Editing a minibinder against an Artemisia annua histidine kinase

The target is hybrid signal transduction histidine kinase M from Artemisia annua, possibly a single domain of it.

Target sequence: MTGNNSPPNLPKQPIDKAYSIVSIKACIPSSLDLEKLNYNSWSNLFNRFCKTYDVHHHLQEPVSTSTAPPDPFFDTTDSLVVMWMYSTISLKLVDMVIDDSTTTHEVWKKLQNLFHDNKVARVIQLDNDIRNMAIGTLSVDDYFQEIKSKDDCLANLGSVVSDSSLITYAINGLRAKFPEIARIIRHQETLPTFDQVRSMVLFEESDMA

Starting binder sequence: VAERAILLLRAFLAFLDNGDDDTVEDLREIFERLSRRFRDRNGDDVTDLFDRLRRRFEDRRRRRR

The predicted pose of the binder on its target:
């Protein structure tokens, strides 16, 4: 029997309601993670969770000239919402944002800023990676898949690489191993698509075997 | 400040009393991080709350079996 073992000192609080229906993991299936780049998904779900429990105002900037009566339970409820955030983000993020003096709004803002800064840094990193990619010891299949994977990541971050740029970067990385096909592709009257370039280089790899 | 730290740990204790098992287990790592930060800054009141929370984690693990 799951007892109602709420803390004895605060019946009928928003905290009591949250405890009776919280597995917050069930409501937010994937923890916020810089490597997953899932801020939009997580923030939408967390916002909905806060609205459901009538605590969305804790996420917003404090109102300095409110005419409403002070809420005597605001700080207690705020600490609960901070713990909700800590339980739904990765431990790496907890290490970056945990502080014994921080409010819900401050943690919320720190997470927003971390993901904005991470997005910018990730876009710069991926763009540099694609521009400097060389086939090296990769198969042609693996080389083109790696380029496409990085291109897909950039697109998901809102940074679209034109087909002509992507093809130019791909050709540049083939220069040491496939100089002849790279030259042929560059001199085409109409630039081939990325998939066509991949097919041409796969055929060349097979001829050299 | 000590008052804010105590509020955070009391919220955490309430989750131990009323949270489902998956939520409580996920909070263990957060608890250890909070206790490191709070113990150095906040004195005996935080230490007692930390010890009570640790005992609750151990008791809850035994009851799940």
């Amino acid at each position: 029997m799951t007892g109602n073992n709420s803390p004895p000192n605060l019946p009928k609080q928003p905290i009591d309601k949250a405890y009776s229906i919280v597995s917050i993991k069930a409501c937010i299936p994937s923890s916020l993670d810089l490597e997953k780049l899932n801020y939009n998904s997580w923030s939408n779900l967390f916002n909905r969770f806060c609205k459901t429990y009538d605590v969305h105002h804790h996420l917003q900037e404090p109102v300095s000239t409110s005419t409403a009566p002070p809420d005597p339970f605001f700080d207690t409820t705020d600490s609960l919402v901070v713990m909700w955030m800590y339980s739904t983000i990765s431990l790496k993020l907890v290490d970056m944002v945990i502080d014994d003096s921080t409010t819900t709004h401050e943690v919320w803002k720190k997470l927003q800023n971390l993901f904005h800064d991470n997005k910018v840094a990730r876009v710069i990193q991926l763009d540099n990676d694609i521009r400097n990619m060389a086939i090296g010891t990769l198969s042609v299949d693996d080389y083109f898949q790696e380029i496409k994977s990085k291109d897909d990541c950039l697109a998901n971050l809102g940074s679209v690489v034109s087909d002509s740029s992507l093809i130019t970067y791909a050709i540049n990385g083939l220069r040491a191993k496939f100089p002849e096909i790279a030259r042929i592709i560059r001199h085409q009257e109409t630039l081939p698509t990325f998939d066509q370039v991949r097919s041409m280089v796969l055929f060349e790899e097979s001829d050299m075997a | 400040v000590a008052e804010r730290a105590i509020l955070l740990l009391r919220a955490f204790l309430a989750f131990l009393d009323n949270g489902d098992d998956d939520t409580v287990e996920d909070l263990r790592e957060i608890f250890e991080r909070l206790s490191r930060r709070f113990r150095d800054r906040n004195g005996d009141d935080v230490t007692d709350l930390f010890d009570r929370l640790r005992r609750r984690f151990e008791d809850r693990r035994r009851r799940r079996r």

All structures and binding outcomes here are computational predictions, and none has been measured.

In the binder's first helix, Ala14 grazes target Tyr19, Phe15 rests on target Leu80, Met83 and Trp84, and Asn18 lies against Tyr19. Would a mutant with p.Ala14Trp, p.Phe15Met and p.Asn18Leu beat its parent, the starting design? Probably not; they are predicted to be even, so the parent stays. Trp14 reaches target Ile15 and Thr76, Met15 keeps Leu80 and Met83 but loses Trp84, and Leu18 still meets Tyr19. Gains and losses may cancel.

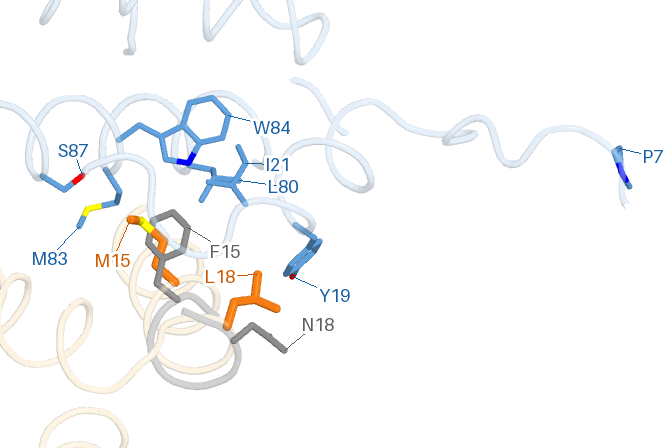
The site of p.Phe15Met and p.Asn18Leu near target Tyr19, Leu80, Met83 and Trp84, with old side chains gray, new ones orange and target residues blue. These views use one predicted model apiece and draw its polar contacts as dashes; some don't hold up in repeat predictions, and the text doesn't count them.

Binder Phe12, also in the first helix, leans on target Met83. Does p.Phe12Leu damage the interface? No, predicted binding improves greatly, and this mutant becomes the parent. Leu12 still touches Met83, while binder Asn18 and Thr23 gain target Ala18 and Ile21. The smaller hydrophobic side chain may let the helix settle more closely than the rigid ring allows.

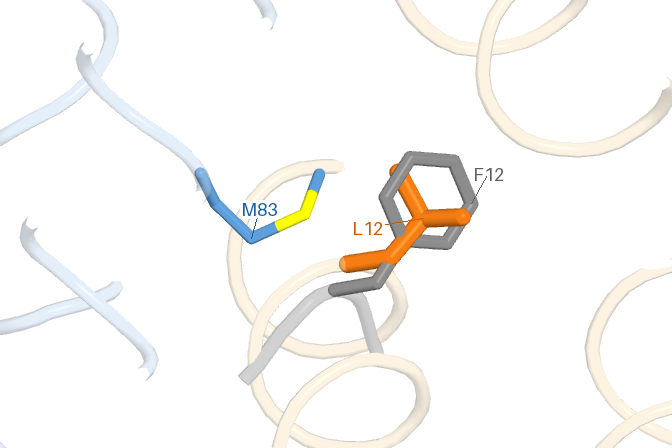
The edit p.Phe12Leu beside target Met83.

Binder Ala14 now brushes target Lys17 and Ala18. Is p.Ala14His beneficial, detrimental or neutral? Detrimental, by prediction, and it is dropped. His14 lies against target Tyr19 and hydrogen-bonds to its backbone, but binder Asn18 loses target Ala18 and Tyr19, and binder Phe15 loses target Ile21. The new bond apparently fails to repay the disturbed packing.

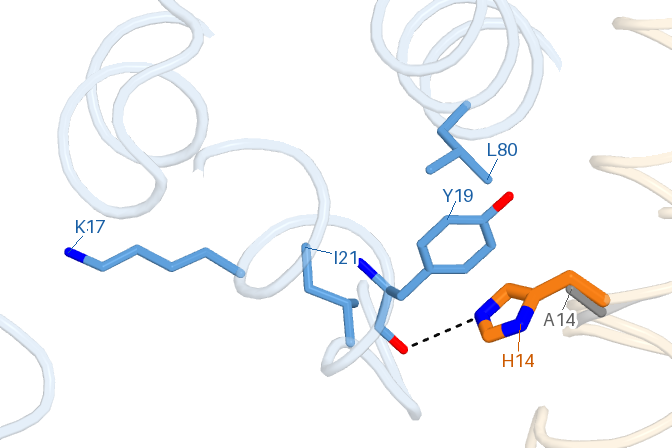
The edit p.Ala14His among target Lys17, Tyr19, Ile21 and Leu80.

In the loop after the binder's first helix, Gly19 skims target Ile21 and Asp20 has no lasting partner. Asp26, in the second helix, forms a salt bridge with target Lys25. Do p.Gly19Ser, p.Asp20Pro and p.Asp26Gln bring stronger binding? Yes, stronger binding is predicted, and all three are carried forward. Ser19 hydrogen-bonds to the backbone of target Ile21, Pro20 meets target Val22, and Gln26 touches Ile21 while hydrogen-bonding to Lys25 and the backbone of target Ser87. Replacing glycine and adding proline may also stiffen the loop, though no single edit can be credited.

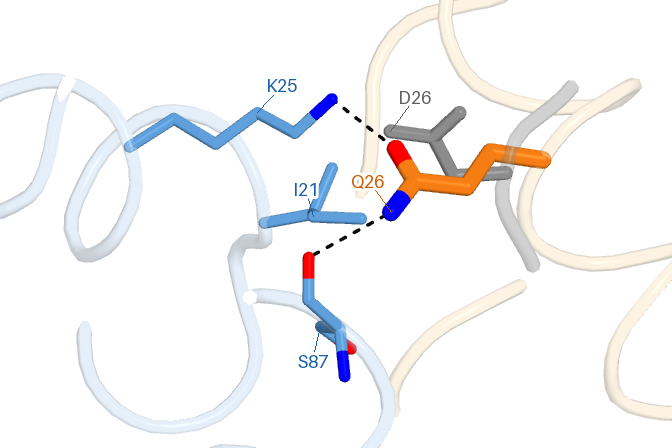
The edit p.Asp26Gln with target Ile21, Lys25 and Ser87.

Binder Leu7 contacts target Asp75 and Thr76, and binder Phe15 covers target Tyr19, Leu80, Met83 and Trp84. Does binding survive p.Leu7Asn and p.Phe15Met intact? Yes, and it is predicted to improve, making this the new parent. Asn7 only grazes the target, Met15 keeps the ring's partners, and binder Gln26 gains a hydrogen bond to the backbone of target Tyr86. Asparagine may suit its polar surroundings, or flexible methionine may fit the hydrophobic patch better; the two effects are not separated.

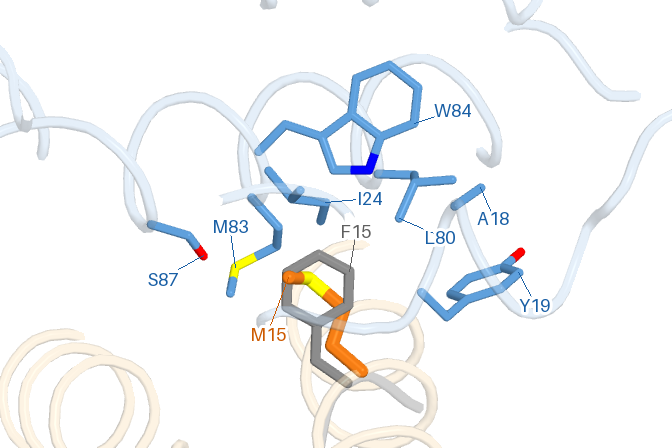
The edit p.Phe15Met near target Tyr19, Leu80, Met83 and Trp84.

Binder Asn7 sits lightly by target Asp75, Thr76 and Ser79, and binder Leu12 rests on target Met83. Would a mutant with p.Asn7Trp and p.Leu12Arg outdo the parent? Probably not; it is predicted to fall far short and is discarded. The binder cannot be placed reliably, so its contacts are unknown. A charge against Met83, a bulky ring at position 7, or both could be responsible.

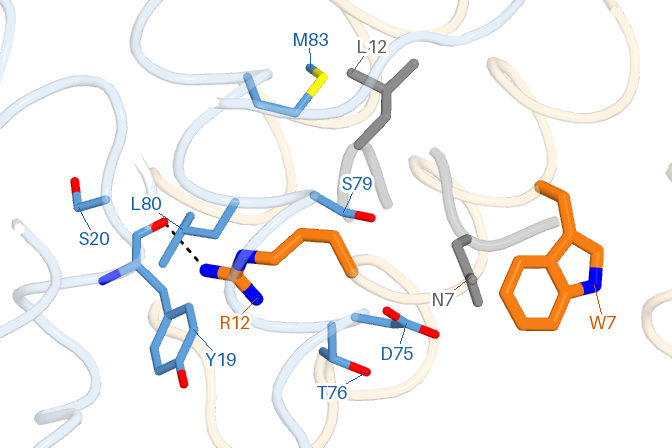
The edits p.Asn7Trp and p.Leu12Arg with target Asp75, Thr76, Ser79 and Met83.

Thr23, in the binder's loop, touches target Val22. Does p.Thr23Glu harm the interface? No, predicted binding holds, and the parent is retained. Glu23 hydrogen-bonds to target Ser23 and lies along target Lys25, but binder Ser19 loses its bond to target Ile21, and binder Met15 and Asn18 lose packing with target Tyr19. This looks like an even trade.

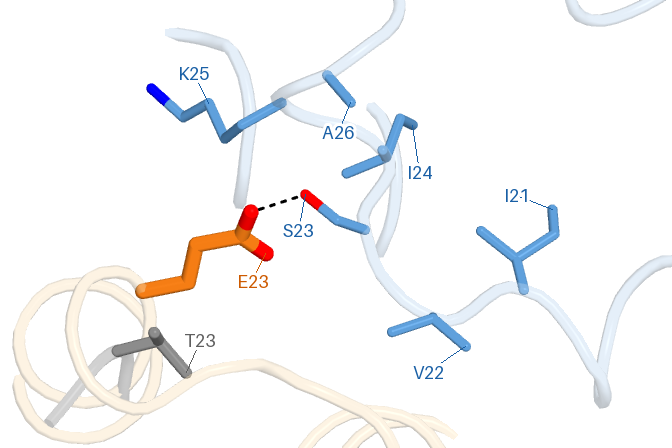
The edit p.Thr23Glu beside target Val22, Ser23 and Lys25.

Binder Ala14 now contacts target Tyr19, while Ile30, in the binder's second helix, meets target Met83 and Tyr86. Which label fits p.Ala14His with p.Ile30Val: beneficial, detrimental or neutral? Neutral, as predicted, so neither is kept. His14 bonds to the Tyr19 backbone as binder Met15 and Asn18 lose that residue. Val30 no longer reaches Met83 but keeps Tyr86, perhaps enough for a side chain that remains hydrophobic.

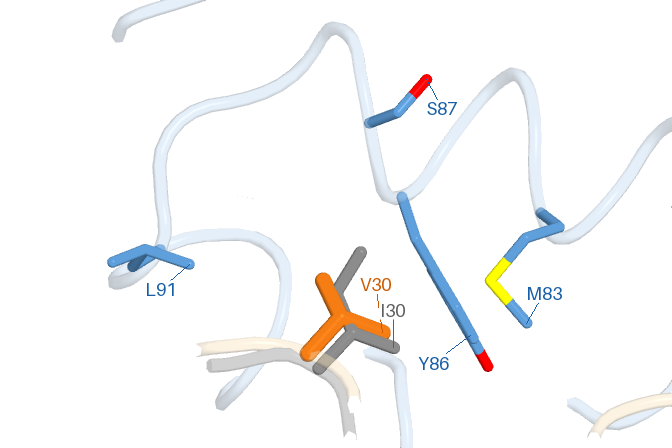
The edit p.Ile30Val by target Met83, Tyr86, Ser87 and Leu91.

Phe57, in the binder's third helix, makes no sustained contact with the target. Does p.Phe57Leu strengthen binding? No, predicted binding weakens, and the parent keeps phenylalanine. Leu57 is also clear of the target, though binder Met15 loses target Leu80. The contacts explain little; the ring may support the fold that positions the binding helices.

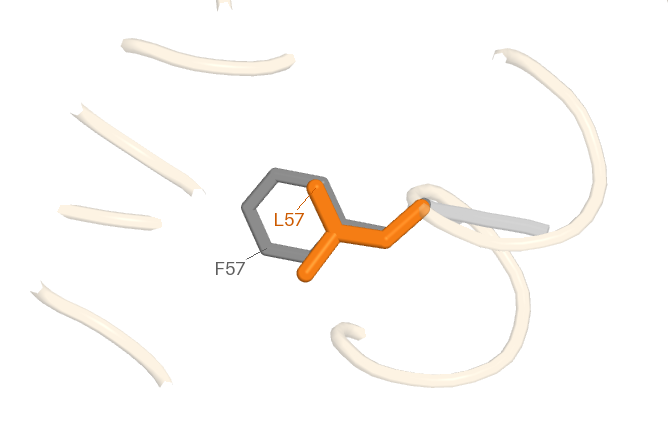
The edit p.Phe57Leu, with no target residue near enough to draw.

Leu8, in the binder's first helix, nestles against target Ser79, Val82 and Met83, and binder Ala14 against target Tyr19. Does binding come through p.Leu8His and p.Ala14His intact? No, it is predicted to weaken, and both are dropped. His8 hydrogen-bonds to the backbones of target Asp100 and Thr102 but leaves Val82, while His14 turns to target Ile15. Lost hydrophobic packing may outweigh the new bonds, though either edit could be at fault.

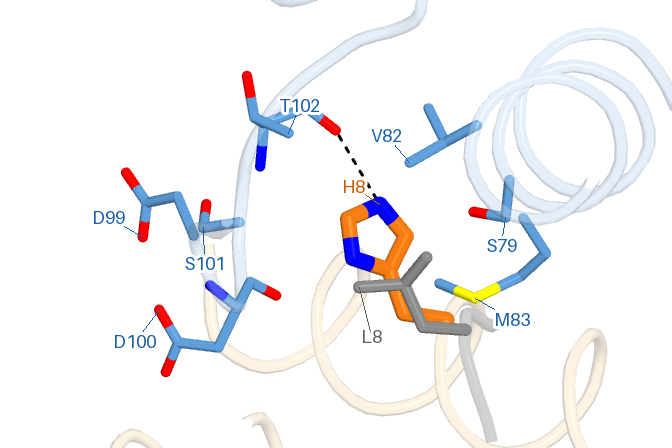
The edit p.Leu8His among target Ser79, Val82, Met83, Asp100 and Thr102.

Binder Ala11 faces target Leu80 and Met83, and binder Ser19 bonds to the backbone of target Ile21. Binder Gln26 now bonds to the backbones of target Tyr86 and Ile89 and touches Ser87 and Leu91. Would p.Ala11Ile, p.Ser19Ile and p.Gln26Tyr together beat the parent? Probably not; the mutant is predicted to bind far more weakly and is set aside. Tyr26 preserves glutamine's contacts, but Ile19 forfeits the hydrogen bond. Ile11 adds target Lys17 and Ser79, while binder Met15 loses target Tyr19 and Leu80. Crowding at position 11 is a plausible but untested cause.

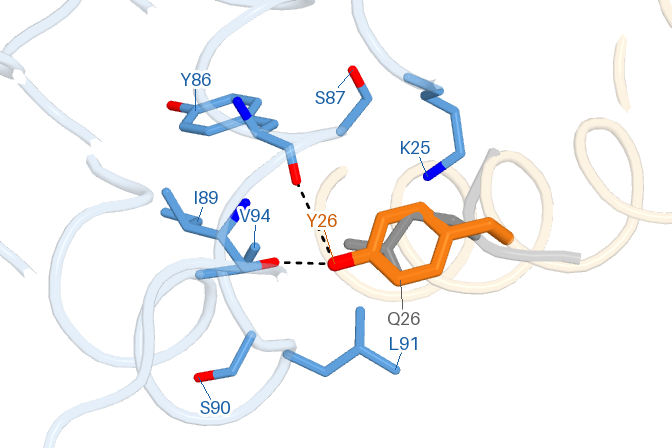
The edit p.Gln26Tyr near target Tyr86, Ser87, Ile89 and Leu91.

With binder Ala14 resting on target Tyr19 in this parent, does p.Ala14His alone damage the interface? No, predicted binding is about level, and the parent stays. His14 again bonds to the Tyr19 backbone, at the expense of that residue's contacts with binder Met15 and Asn18. Histidine seems to exchange contacts without net gain, and its earlier cost suggests that the balance depends on the surrounding residues.

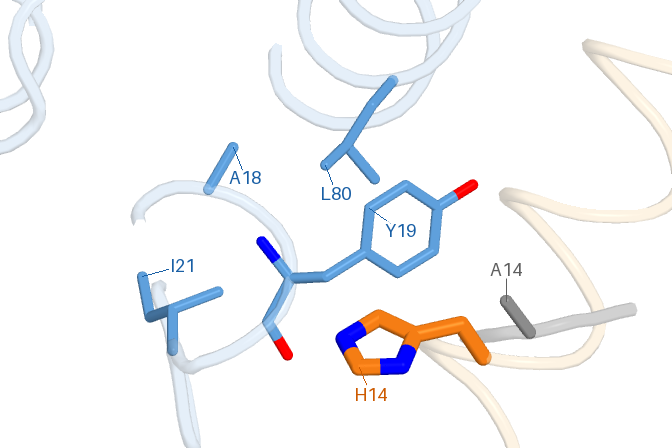
The edit p.Ala14His with target Ala18, Tyr19, Ile21 and Leu80.

Binder Met15 spans target Tyr19, Leu80, Met83 and Trp84. Is p.Met15Ala beneficial, detrimental or neutral? The prediction is detrimental, so methionine remains. Ala15 touches only target Ile21, which binder Ser19 loses. A methyl group is probably too short to fill a patch that both phenylalanine and methionine can cover.

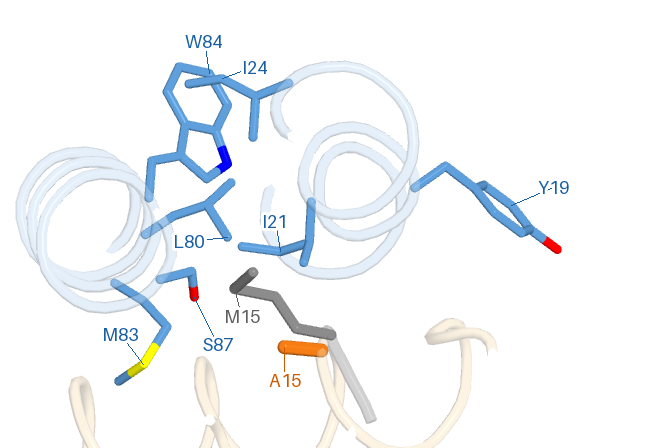
The edit p.Met15Ala near target Tyr19, Ile21, Leu80, Met83 and Trp84.

Binder Ala14 touches target Tyr19, while binder Ser19 and Gln26 bond to the target backbone at Ile21 and at Tyr86 and Ile89, respectively. Do p.Ala14Tyr, p.Ser19Asp and p.Gln26Leu yield stronger binding? No, weaker binding is predicted, and none is kept. The binder shifts: Tyr14 bonds to the backbone of target Ile15, Asp19 loses steady contact, and Leu26 retains only target Ser87. Neither aspartate nor leucine has a side-chain donor for a backbone carbonyl, which may explain the lost anchoring.

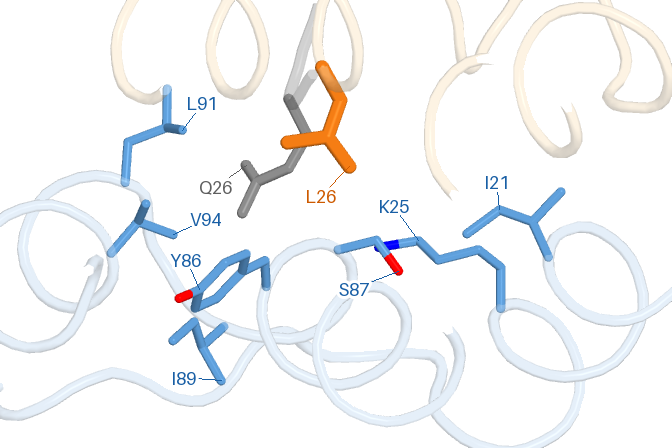
The edit p.Gln26Leu by target Tyr86, Ser87, Ile89 and Leu91.

Binder Leu8 contacts target Ser79, Val82 and Met83, binder Ala14 meets target Tyr19, and Glu29, in the binder's second helix, lies on target Leu91. Does binding survive p.Leu8His, p.Ala14His and p.Glu29Gln intact? No, it weakens in the prediction, and the parent stands. Gln29 keeps Leu91, His14 bonds to the Tyr19 backbone, and His8 again trades Val82 for backbone bonds. Since His14 alone is neutral here and Gln29 changes little, suspicion falls on His8.

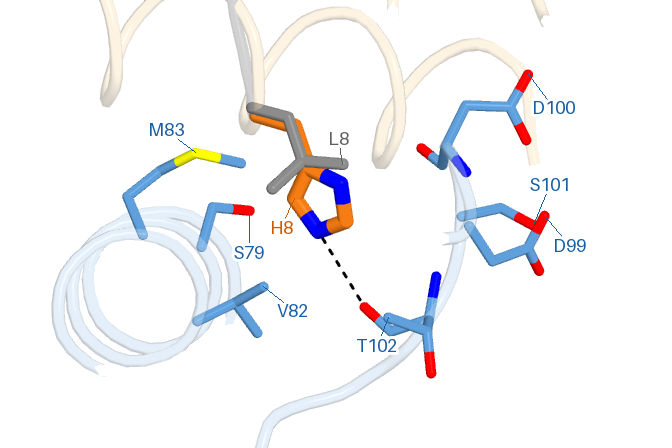
The edit p.Leu8His beside target Val82, Met83, Asp100 and Thr102.

Binder Pro20 rests on target Val22, and binder Ile30 on target Met83 and Tyr86. Would a mutant with p.Pro20Ser and p.Ile30Thr surpass the parent? Probably not; predicted binding falls short, and it is dropped. Ser20 only skims Val22, and binder Ser19, Thr23 and Leu27 lose contacts with target Ile21 or Val22. Thr30 keeps its partners but brings a hydroxyl to a hydrophobic spot. A looser loop, that polarity, or both may be the cause.

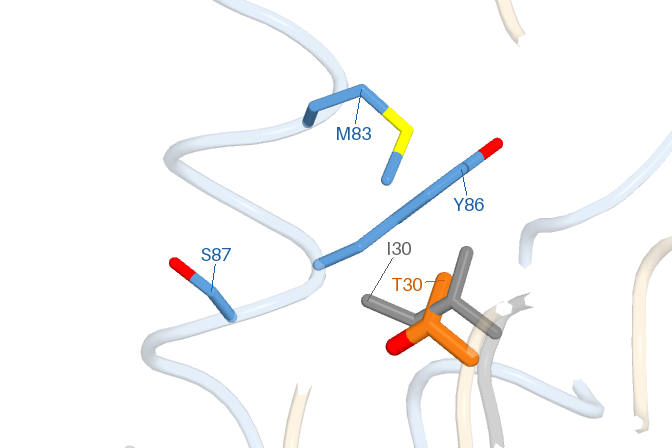
The edit p.Ile30Thr with target Met83, Tyr86 and Ser87.

Binder Leu8 sits against target Ser79, Val82 and Met83. Does p.Leu8His by itself damage the interface? Yes, predicted binding suffers, so leucine stays. His8 once more bonds to the backbones of target Asp100 and Thr102 and leaves Val82, while binder Ile30 loses Met83. Histidine alone is thus enough to cause a decline, probably because these polar bonds cannot replace leucine's hydrophobic fit.

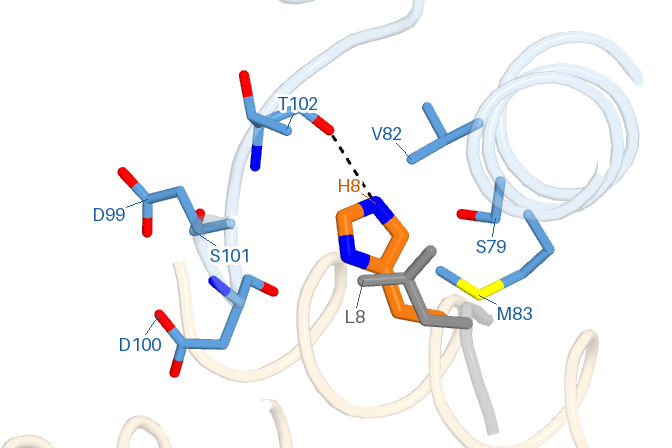
The edit p.Leu8His near target Ser79, Val82, Met83, Asp100 and Thr102.

The best design carries p.Leu7Asn, p.Phe12Leu, p.Phe15Met, p.Gly19Ser, p.Asp20Pro and p.Asp26Gln. It has a confidently modelled interface and is predicted to bind far better than the start.

Final binder sequence: VAERAINLLRALLAMLDNSPDDTVEQLREIFERLSRRFRDRNGDDVTDLFDRLRRRFEDRRRRRR

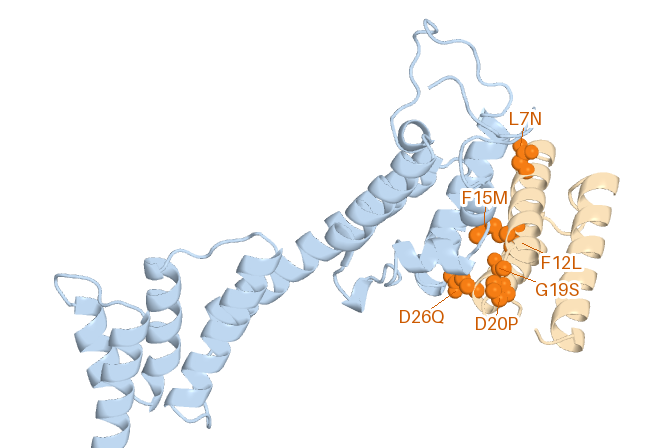
The whole final complex, with the target pale blue, the binder pale orange and side chains that differ from the start as orange spheres.

The predictions favor close hydrophobic cover of target Leu80, Val82, Met83 and Trp84 by the binder's first helix: leucine at positions 8 and 12, a long nonpolar side chain such as methionine at 15, and probably a small one at 11. Leucine in place of phenylalanine at 12 is the clearest single gain. Alanine suffices at 14, where no larger replacement comes with an improvement.

In the binder's loop and second helix, they favor Ser19, Pro20 and Gln26 as a set, bonding to the target backbone and covering target Val22, along with isoleucine or valine at 30 against target Tyr86. Binder Arg33 and Arg37 form salt bridges with target Asp95 and Asp99, and binder Leu34 meets target Ile98, though these positions are untested.

The predictions disfavor histidine at binder position 8, alanine at 15 and leucine in place of the distant Phe57. Less certainly, since the edits come in groups, they also disfavor bulk at 7 or 11, charge at 12, threonine at 30 and undoing the Ser19, Pro20 and Gln26 set. On this target, a new hydrogen bond seems to offer little when it displaces existing packing.